# Side-chain replacements in an antibody Fv directed at a gammaproteobacterial transporter

The target was a transporter from Gammaproteobacteria, possibly a single domain of it: MAQSDVTKEEKYAGIEITVNVNQASAQELADLLSGVGIKKAEAIIEYRKQNGDFKNADDLVNVKGIGSATLEKNRERIEL

The starting Fv (chains prefixed H: and L:, each numbered sequentially; target residues unprefixed): VH: DVQLQESGPGLVKPSQSLSLTCTVTGYSITSVAFWNWIRQFPGNELEWMGYINSVGYELYNPSLKSRISITRDTSKNQFFLQLNPVTTEDTATYYCARDTNDDYDFDYWGQGTLVTVSA VL: DIKMTQSPSLMSASPGEKVTMTCSASSSIDYVYWYQQKPRSSPKPWIYLTSNLASGVPARFSGSGSGTSYSLTISSMEAEDAATYYCQQDDLTTMTFGAGTKLEIK

Here is the predicted structure of the unmutated complex.
């Protein structure tokens, strides 16, 4: 078998796409977090500006507009 | 069973400070929630004033930002409103309300307390 | 701030009549919330996220709308529906209410 004949599914296997909620821009958060549009992403940015870095993913529920359902959909994508 | 109860003086003089307490039972104010003050003017208009959340983050209505403070005492399961200074335009019924960052914005309200600002 | 304008300010309906009241936002919003208030009582959640009935709200109530235009409808007026109804928006930085529609029974 030719060594370069890799299927698309094999190429992307194991790739985990995450976003750092302490460093990402509002646009990056909106692009990468499900159920998080630009308004909610800006709320995350404003919260961390005033309160400092999130210490765990669960802290996101302290942002108005980010409820437990939204957190759970994105838990595996959240990096600190 | 969650209940909110407002308390404080019903009469305040202009240029003085308005201070109110919300006592919460059946839910810890350090559990995930946003603890709000909302007032209703004579003529029935409602105004959201601000909140303090379960970790102490505060957000205020910009129209009140220079005059308002919301604080809490987690050991008593209470949060507080201070509005300073007041004018007669601050005469209203003051409510506290819970928001759990869920489907509703204000799911439980206190019964309200009338504050009259009068010389 | 987003201004919420309710219309009419006052209306009456006989038992069984269909009632519709409106709430307009000064700019596009995603959802509206509705509250019912009776005299000497605090507001109660009534409709959330535009169209969902709060717990215990009768099925004769419905909510609809999008963008800047929202409405609350009662398919068949009951005497107990006489109250003031407020709409509310949440843009995550402020929350603003309409001035209310007072609904009276004829």
């Amino acid at each position: 078998m030719a060594q370069s004949d890799v299927t698309k599914e094999e190429k992307y296997a194991g790739i985990e796409i995450t976003v750092n909620v302490n460093q990402a821009s509002a646009q990056e958060l909106a692009d990468l977090l499900s159920g998080v549009g630009i308004k909610k992403a800006e709320a995350i940015i404003e919260y961390r500006k005033q309160n400092g870095d999130f210490k765990n993913a669960d802290d996101l529920v302290n942002v108005k507009g980010i409820g437990s359902a939204t957190l759970e959909k994105n838990r595996e994508r959240i990096e600190l | 069973d969650v209940q909110l109860q407002e308390s404080g003086p019903g009469l305040v003089k202009p240029s003085q400070s308005l201070s109110l307490t919300c006592t919460v039972t059946g839910y810890s104010i350090t559990s995930v929630a946003f603890w709000n003050w909302i007032r209703q003017f004579p003529g029935n208009e409602l105004e959201w004033m601000g909140y303090i959340n379960s970790v102490g983050y505060e957000l205020y209505n910009p129209s009140l930002k220079s005059r308002i403070s919301i604080t809490r005492d987690t050991s008593k399961n209470q949060f507080f409103l201070q509005l300073n200074p007041v004018t007669t335009e601050d005469t209203a019924t003051y409510y506290c309300a819970r928001d759990t960052n869920d489907d509703y914005d204000f799911d439980y309200w206190g019964q309200g307390t009338l504050v009259t600002v009068s010389a | 701030d987003i201004k919420m304008t309710q219309s009419p300010s006052l209306m009456s309906a006989s038992p069984g009549e269909k009632v519709t009241m409106t709430c307009s936002a000064s700019s596009s919003i995603d959802y509206v919330y509705w509250y019912q208030q009776k005299p000497r009582s605090s507001p109660k959640p009534w409709i959330y996220l535009t169209s969902n009935l709060a717990s215990g709200v009768p099925a004769r109530f419905s909510g609809s709308g999008s963008g800047t235009s929202y409405s609350l409808t009662i398919s068949s007026m009951e005497a107990e529906d006489a109250a003031t109804y407020y709409c509310q928006q949440d843009d995550l930085t402020t929350m603003t209410f309409g001035a209310g529609t007072k609904l009276e029974i004829k």

All structures and binding effects described here were computed, and none was measured.

(1) The first variant had leucine in place of H:Asn101, asparagine in place of L:Asp30 and tyrosine in place of L:Asp90. H:Asn101, in CDR-H3, had hydrogen-bonded to the backbone of Val61, Val63, Gly65 and Ile66. L:Asp90 had formed a salt bridge with Lys64, while L:Asp30 had no steady contact. Against the starting design, the initial reference, this was a far poorer predicted binder. No reliable pose emerged, plausibly because leucine's side chain cannot hydrogen-bond and tyrosine lacks the charge.

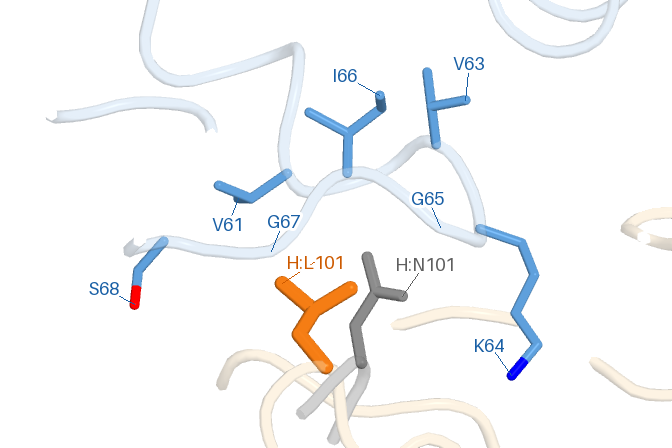
Leucine in place of H:Asn101 near Val61 and Val63 to Ser68, overlaid on the reference pose, with the old side chain gray, the new orange and target residues blue. In every panel, a dashed line is a polar contact in that particular model; only those that persist from model to model count as bonds in the text.

(2) Tryptophans replaced H:Phe34 and H:Tyr51, and tyrosine replaced H:Val55. H:Phe34 had lain against Asn62, Val63 and Lys64, H:Tyr51 had grazed Lys64, and H:Val55 had touched Asn62. The modelled interface deteriorated sharply. The complex had no dependable arrangement; three enlargements may have crowded this short stretch of target.

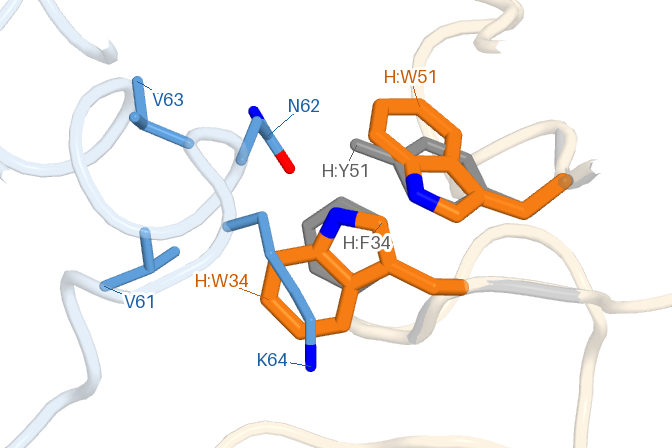
Tryptophans in place of H:Phe34 and H:Tyr51 near Val61 to Lys64, overlaid on the reference pose.

(3) Histidine took the place of H:Phe34, and asparagine that of L:Leu92, a CDR-L3 residue resting against Lys39, Lys40 and Lys64. The variant was expected to be a much weaker binder. Its position was uncertain, but smaller, polar groups probably cover the hydrocarbon stems of lysines less well.

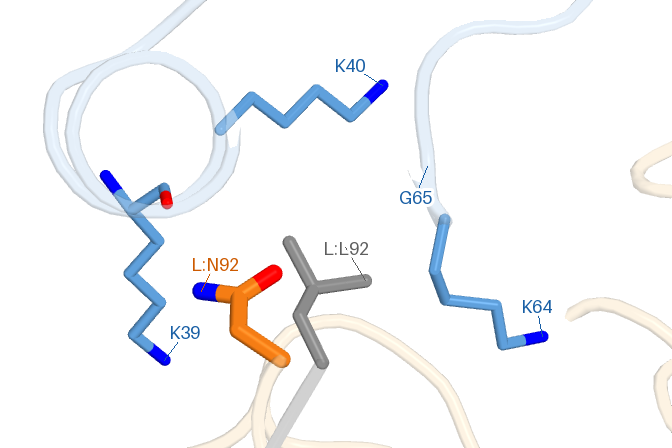
Asparagine in place of L:Leu92 near Lys39, Lys40, Lys64 and Gly65, overlaid on the reference pose.

(4) This variant carried histidine in place of H:Val32, which had contacted Val61, with tyrosine at H:Phe34 and glutamine at the backbone-binding H:Asn101. It was a far poorer predicted binder and could not be placed with confidence. Glutamine retains the amide, but its extra methylene could have misaligned the hydrogen bonds.

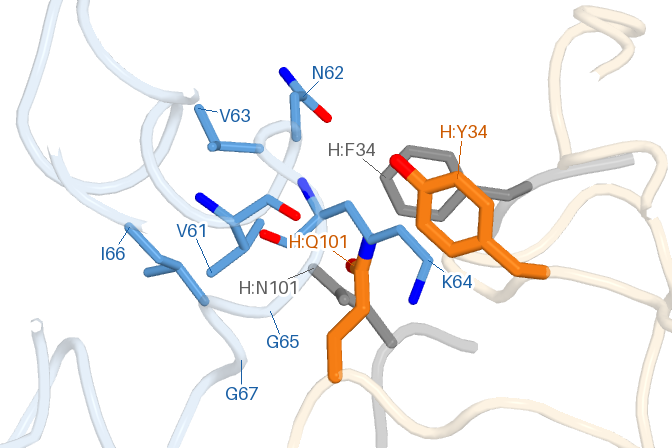
Glutamine in place of H:Asn101 and tyrosine in place of H:Phe34, beside Val61 to Gly67.

(5) In CDR-H2, asparagine replaced H:Tyr51, serine H:Asn53 and arginine H:Tyr57. H:Asn53 had hydrogen-bonded to the Asn62 backbone, and H:Tyr57 had packed against Tyr47, Gln50 and Asn51 on a helix. The modelled interface deteriorated greatly. No trustworthy pose remained, perhaps because two rings were lost and serine has a shorter reach.

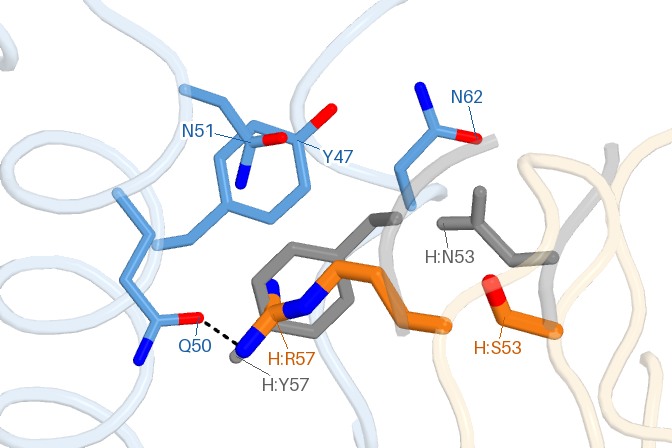
Arginine in place of H:Tyr57 and serine in place of H:Asn53, with Tyr47, Gln50, Asn51 and Asn62.

(6) Asparagine was put in place of H:Val32, histidine in place of H:Tyr57 and aspartate in place of the lysine-contacting L:Leu92. The result was a poorer predicted binder. H:Asn32 still touched Val61, H:His57 hydrogen-bonded to Gln50 and Asn51, and L:Asp91 gained a salt bridge with Lys39. L:Asp92, however, made no steady contact, suggesting that the new polar interactions did not repay the lost packing.

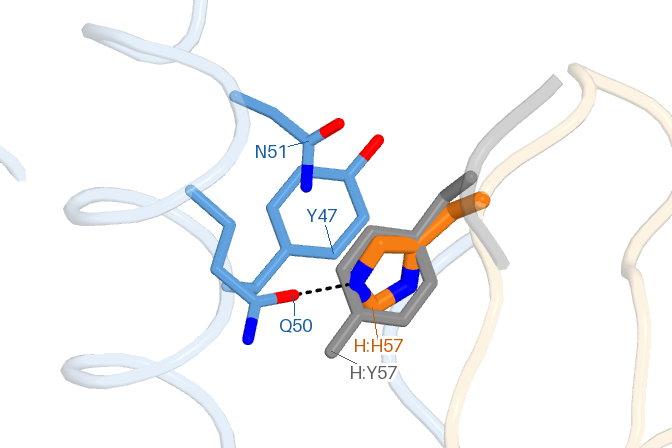
Histidine in place of H:Tyr57, beside Tyr47, Gln50 and Asn51.

(7) Alanine replaced H:Asp99 and glycine replaced H:Asp105, both salt-bridge partners of Lys64, while tryptophan replaced L:Leu92. This variant was expected to be a stronger binder and became the reference, with all three replacements carried forward. H:Ala99 only brushed Lys64, and H:Gly105 had no steady contact. L:Trp92 retained all three lysines and reached Gly65, while H:Asn101 gained packing against Gly65, Ile66 and Gly67. The broad ring may have helped, as may having fewer carboxylates to strip of water around one lysine.

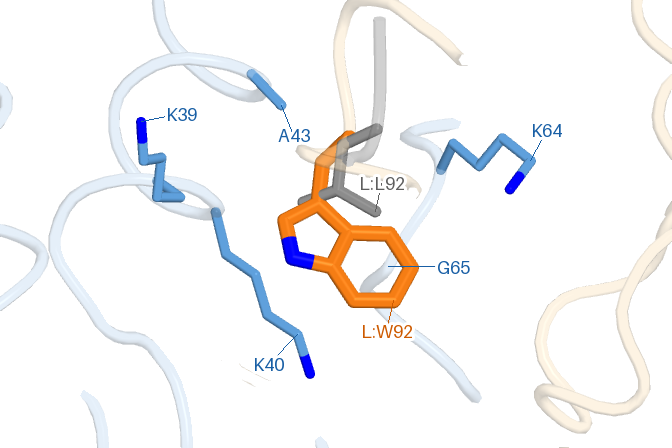
Tryptophan in place of L:Leu92, with Lys39, Lys40, Ala43, Lys64 and Gly65.

(8) Tyrosines replaced H:Phe34 and H:Asn53, both neighbors of Asn62, and glutamate replaced L:Asp90, the remaining salt-bridge partner of Lys64. The modelled interface deteriorated severely, leaving no credible pose. Since glutamate preserves the charge, the trouble may have been added length or bulk at any of these sites.

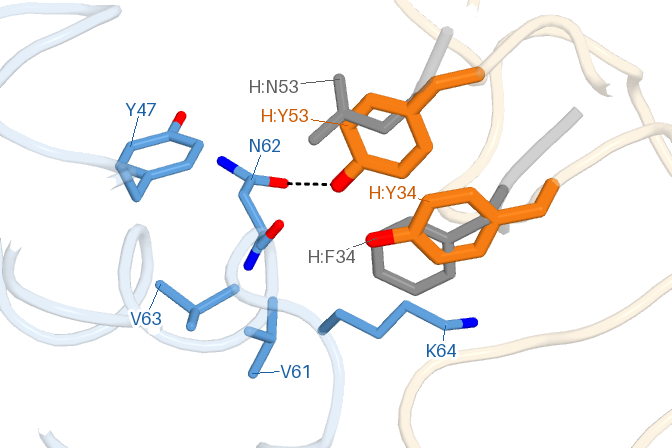
Tyrosines in place of H:Phe34 and H:Asn53, with Tyr47 and Val61 to Lys64.

(9) Glycines took the places of H:Asn101 and L:Trp92, which together had contacted Lys39, Lys40, Val61 and the loop from Val63 to Gly67. A much weaker binder was expected. The complex was poorly defined, presumably because two extensively engaged side chains had disappeared.

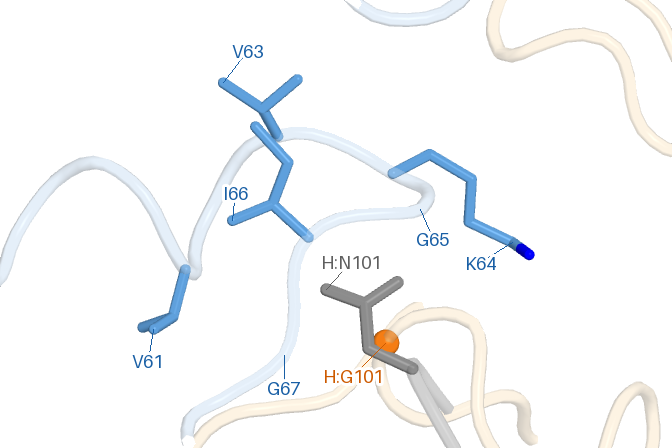
Glycine in place of H:Asn101, beside Val61 and Val63 to Gly67.

(10) Lysine was introduced in place of H:Val32, next to Val61, and tyrosine in place of L:Trp92, against the three lysines and Gly65. The modelled interface improved, and the variant became the reference with both replacements. H:Lys32 still packed against Val61 and added a hydrogen bond to Asn62, although H:Ser54 lost its own to that residue. L:Tyr92 kept all of tryptophan's partners. Lysine's nonpolar stem and polar tip may suit this site, but the two contributions could not be separated.

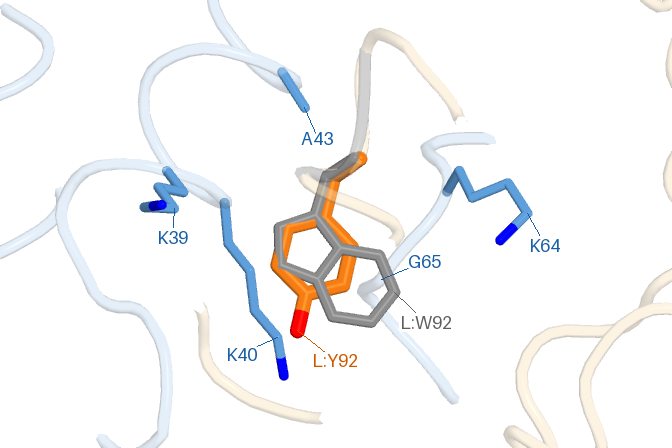
Tyrosine in place of L:Trp92, with Lys39, Lys40, Ala43, Lys64 and Gly65.

(11) Tyrosine replaced H:Phe34, and tryptophans replaced L:Asp90 and L:Met95. All three original residues had contacted Lys64. This was a far poorer predicted binder, with no well-supported pose. The rings probably overfilled the space around the lysine while removing its charged partner.

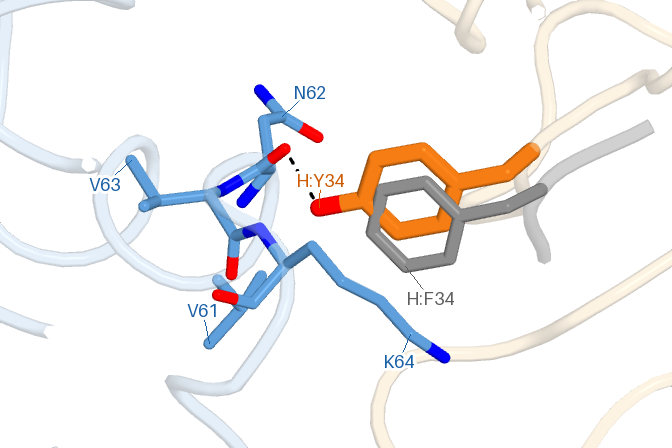
Tyrosine in place of H:Phe34, beside Val61 to Lys64.

(12) Asparagine replaced H:Ser54, which now only skimmed Asn62, and aspartate replaced the loop-binding H:Asn101. The variant was expected to be a much weaker binder. H:Asn54 had no steady contact, H:Asp101 lost the backbone hydrogen bonds, and L:Tyr92 came away from Lys64. Aspartate resembles asparagine in shape but cannot donate hydrogen bonds to backbone carbonyls, a likely cause.

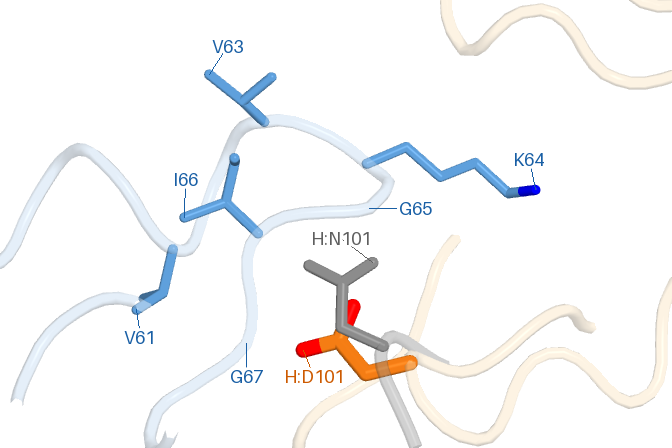
Aspartate in place of H:Asn101, beside Val61 and Val63 to Gly67.

(13) Three residues contacting the stretch from Val61 to Gly67 were exchanged: H:Phe34 for tyrosine, H:Asn53 for glutamine and H:Asn101 for valine. The modelled interface deteriorated markedly. H:Tyr34 retained only Lys64, H:Gln53 merely grazed Asn62, and H:Val101 lost steady contact. H:Tyr51 and L:Met95 also left Lys64. New contacts from H:Tyr57 and H:Glu58 apparently could not compensate for the loosened hold on the loop.

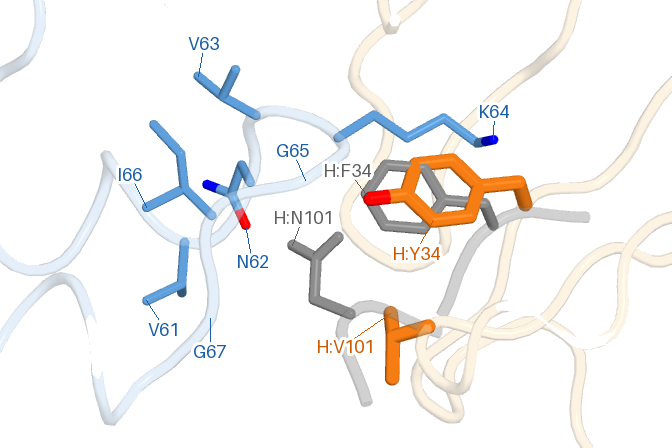
Valine in place of H:Asn101 and tyrosine in place of H:Phe34, beside Val61 to Gly67.

(14) Arginines stood in place of H:Phe34 and L:Tyr92, both of which had flanked Lys64, and glycine in place of H:Asn101. The result was a much poorer predicted binder whose pose was unresolved. Repulsion from the target's lysines may have compounded the loss of the amide.

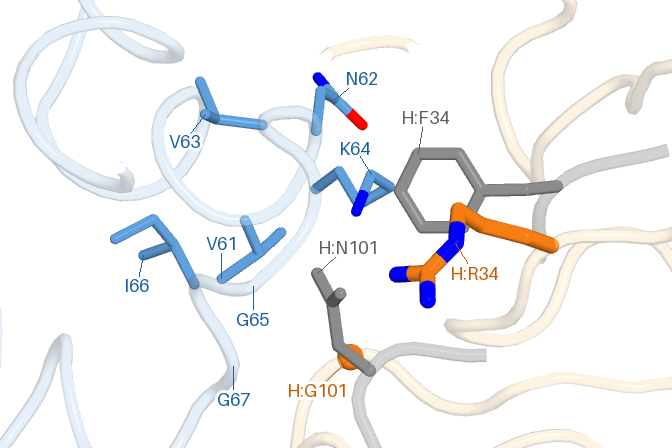
Glycine in place of H:Asn101 and arginine in place of H:Phe34, beside Val61 to Gly67.

(15) Threonine replaced H:Glu58, which had lightly touched Gln50; asparagine replaced H:Asp103, which had no steady contact; and glycine replaced L:Tyr92 against the lysines. This variant was expected to be a far weaker binder. H:Thr58 hydrogen-bonded to Gln50, and H:Asn103 stayed unengaged. L:Gly92 only brushed Ala43 and Lys64, and L:Ser28 lost a backbone hydrogen bond to Lys39. Removing the ring was the likeliest cause.

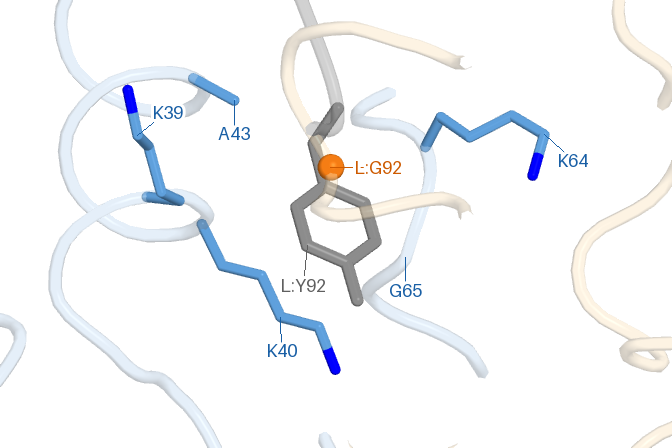
Glycine in place of L:Tyr92, with Lys39, Lys40, Ala43, Lys64 and Gly65.

(16) Arginine replaced H:Asn53 and isoleucine replaced H:Val55, both in contact with Asn62, while serine replaced the salt-bridging L:Asp90. The modelled interface deteriorated steeply, and no convincing pose was found. Crowding at Asn62 and an unpaired Lys64 were both plausible reasons.

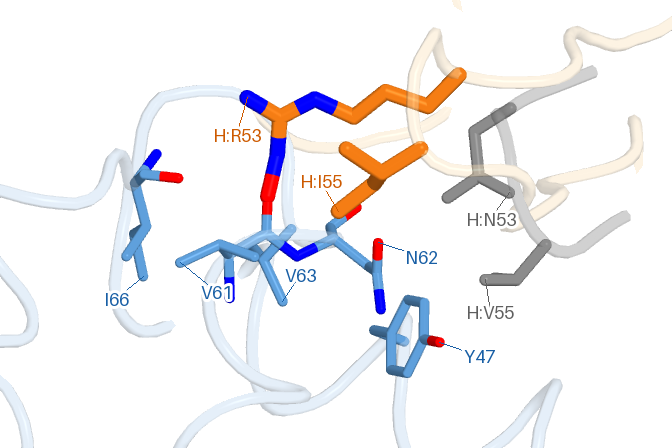
Arginine in place of H:Asn53 and isoleucine in place of H:Val55, with Tyr47, Val61 to Val63 and Ile66.

Variant 10 was the best overall, a far better predicted binder than the start, with a confidently modelled interface. It carried H:Lys32, H:Ala99, H:Gly105 and L:Tyr92.

Its sequence was: VH: DVQLQESGPGLVKPSQSLSLTCTVTGYSITSKAFWNWIRQFPGNELEWMGYINSVGYELYNPSLKSRISITRDTSKNQFFLQLNPVTTEDTATYYCARATNDDYGFDYWGQGTLVTVSA VL: DIKMTQSPSLMSASPGEKVTMTCSASSSIDYVYWYQQKPRSSPKPWIYLTSNLASGVPARFSGSGSGTSYSLTISSMEAEDAATYYCQQDDYTTMTFGAGTKLEIK

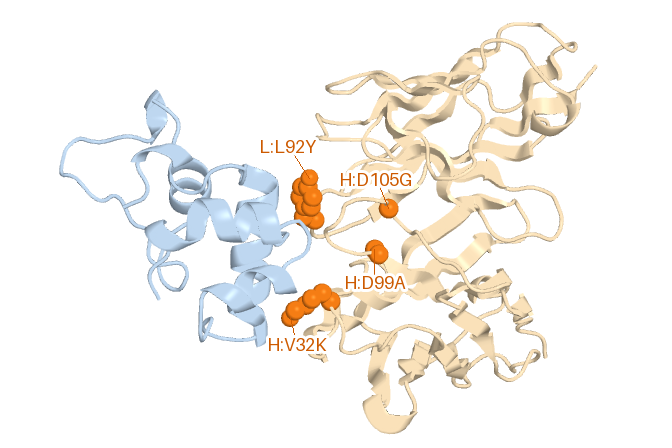
The final complex, with the target pale blue, the binder pale orange and side chains differing from the start as orange spheres.

Because replacements always came in groups, the preferences at single positions are inferences. The predictions favored holding the target's Val61 to Gly67 stretch with short amides, H:Asn101 and H:Asn53, hydrogen-bonded to its backbone. They favored surrounding Lys64 with H:Phe34, H:Tyr51, L:Met95 and one carboxylate, L:Asp90; the two heavy-chain salt bridges were dispensable in the combination tried. An aromatic ring at L:92 suited Lys39, Lys40, Lys64 and Gly65, while H:Tyr57 covered Tyr47 and Gln50, and H:Lys32 reached Val61 and Asn62.

The predictions disfavored small or charged residues at L:92, and every variant that altered H:Phe34, H:Asn53, H:Asn101 or L:Asp90, even conservatively. Extra hydrogen bonds at the Gln50 and Asn51 edge did not rescue designs that gave up contacts with the loop and the lysines.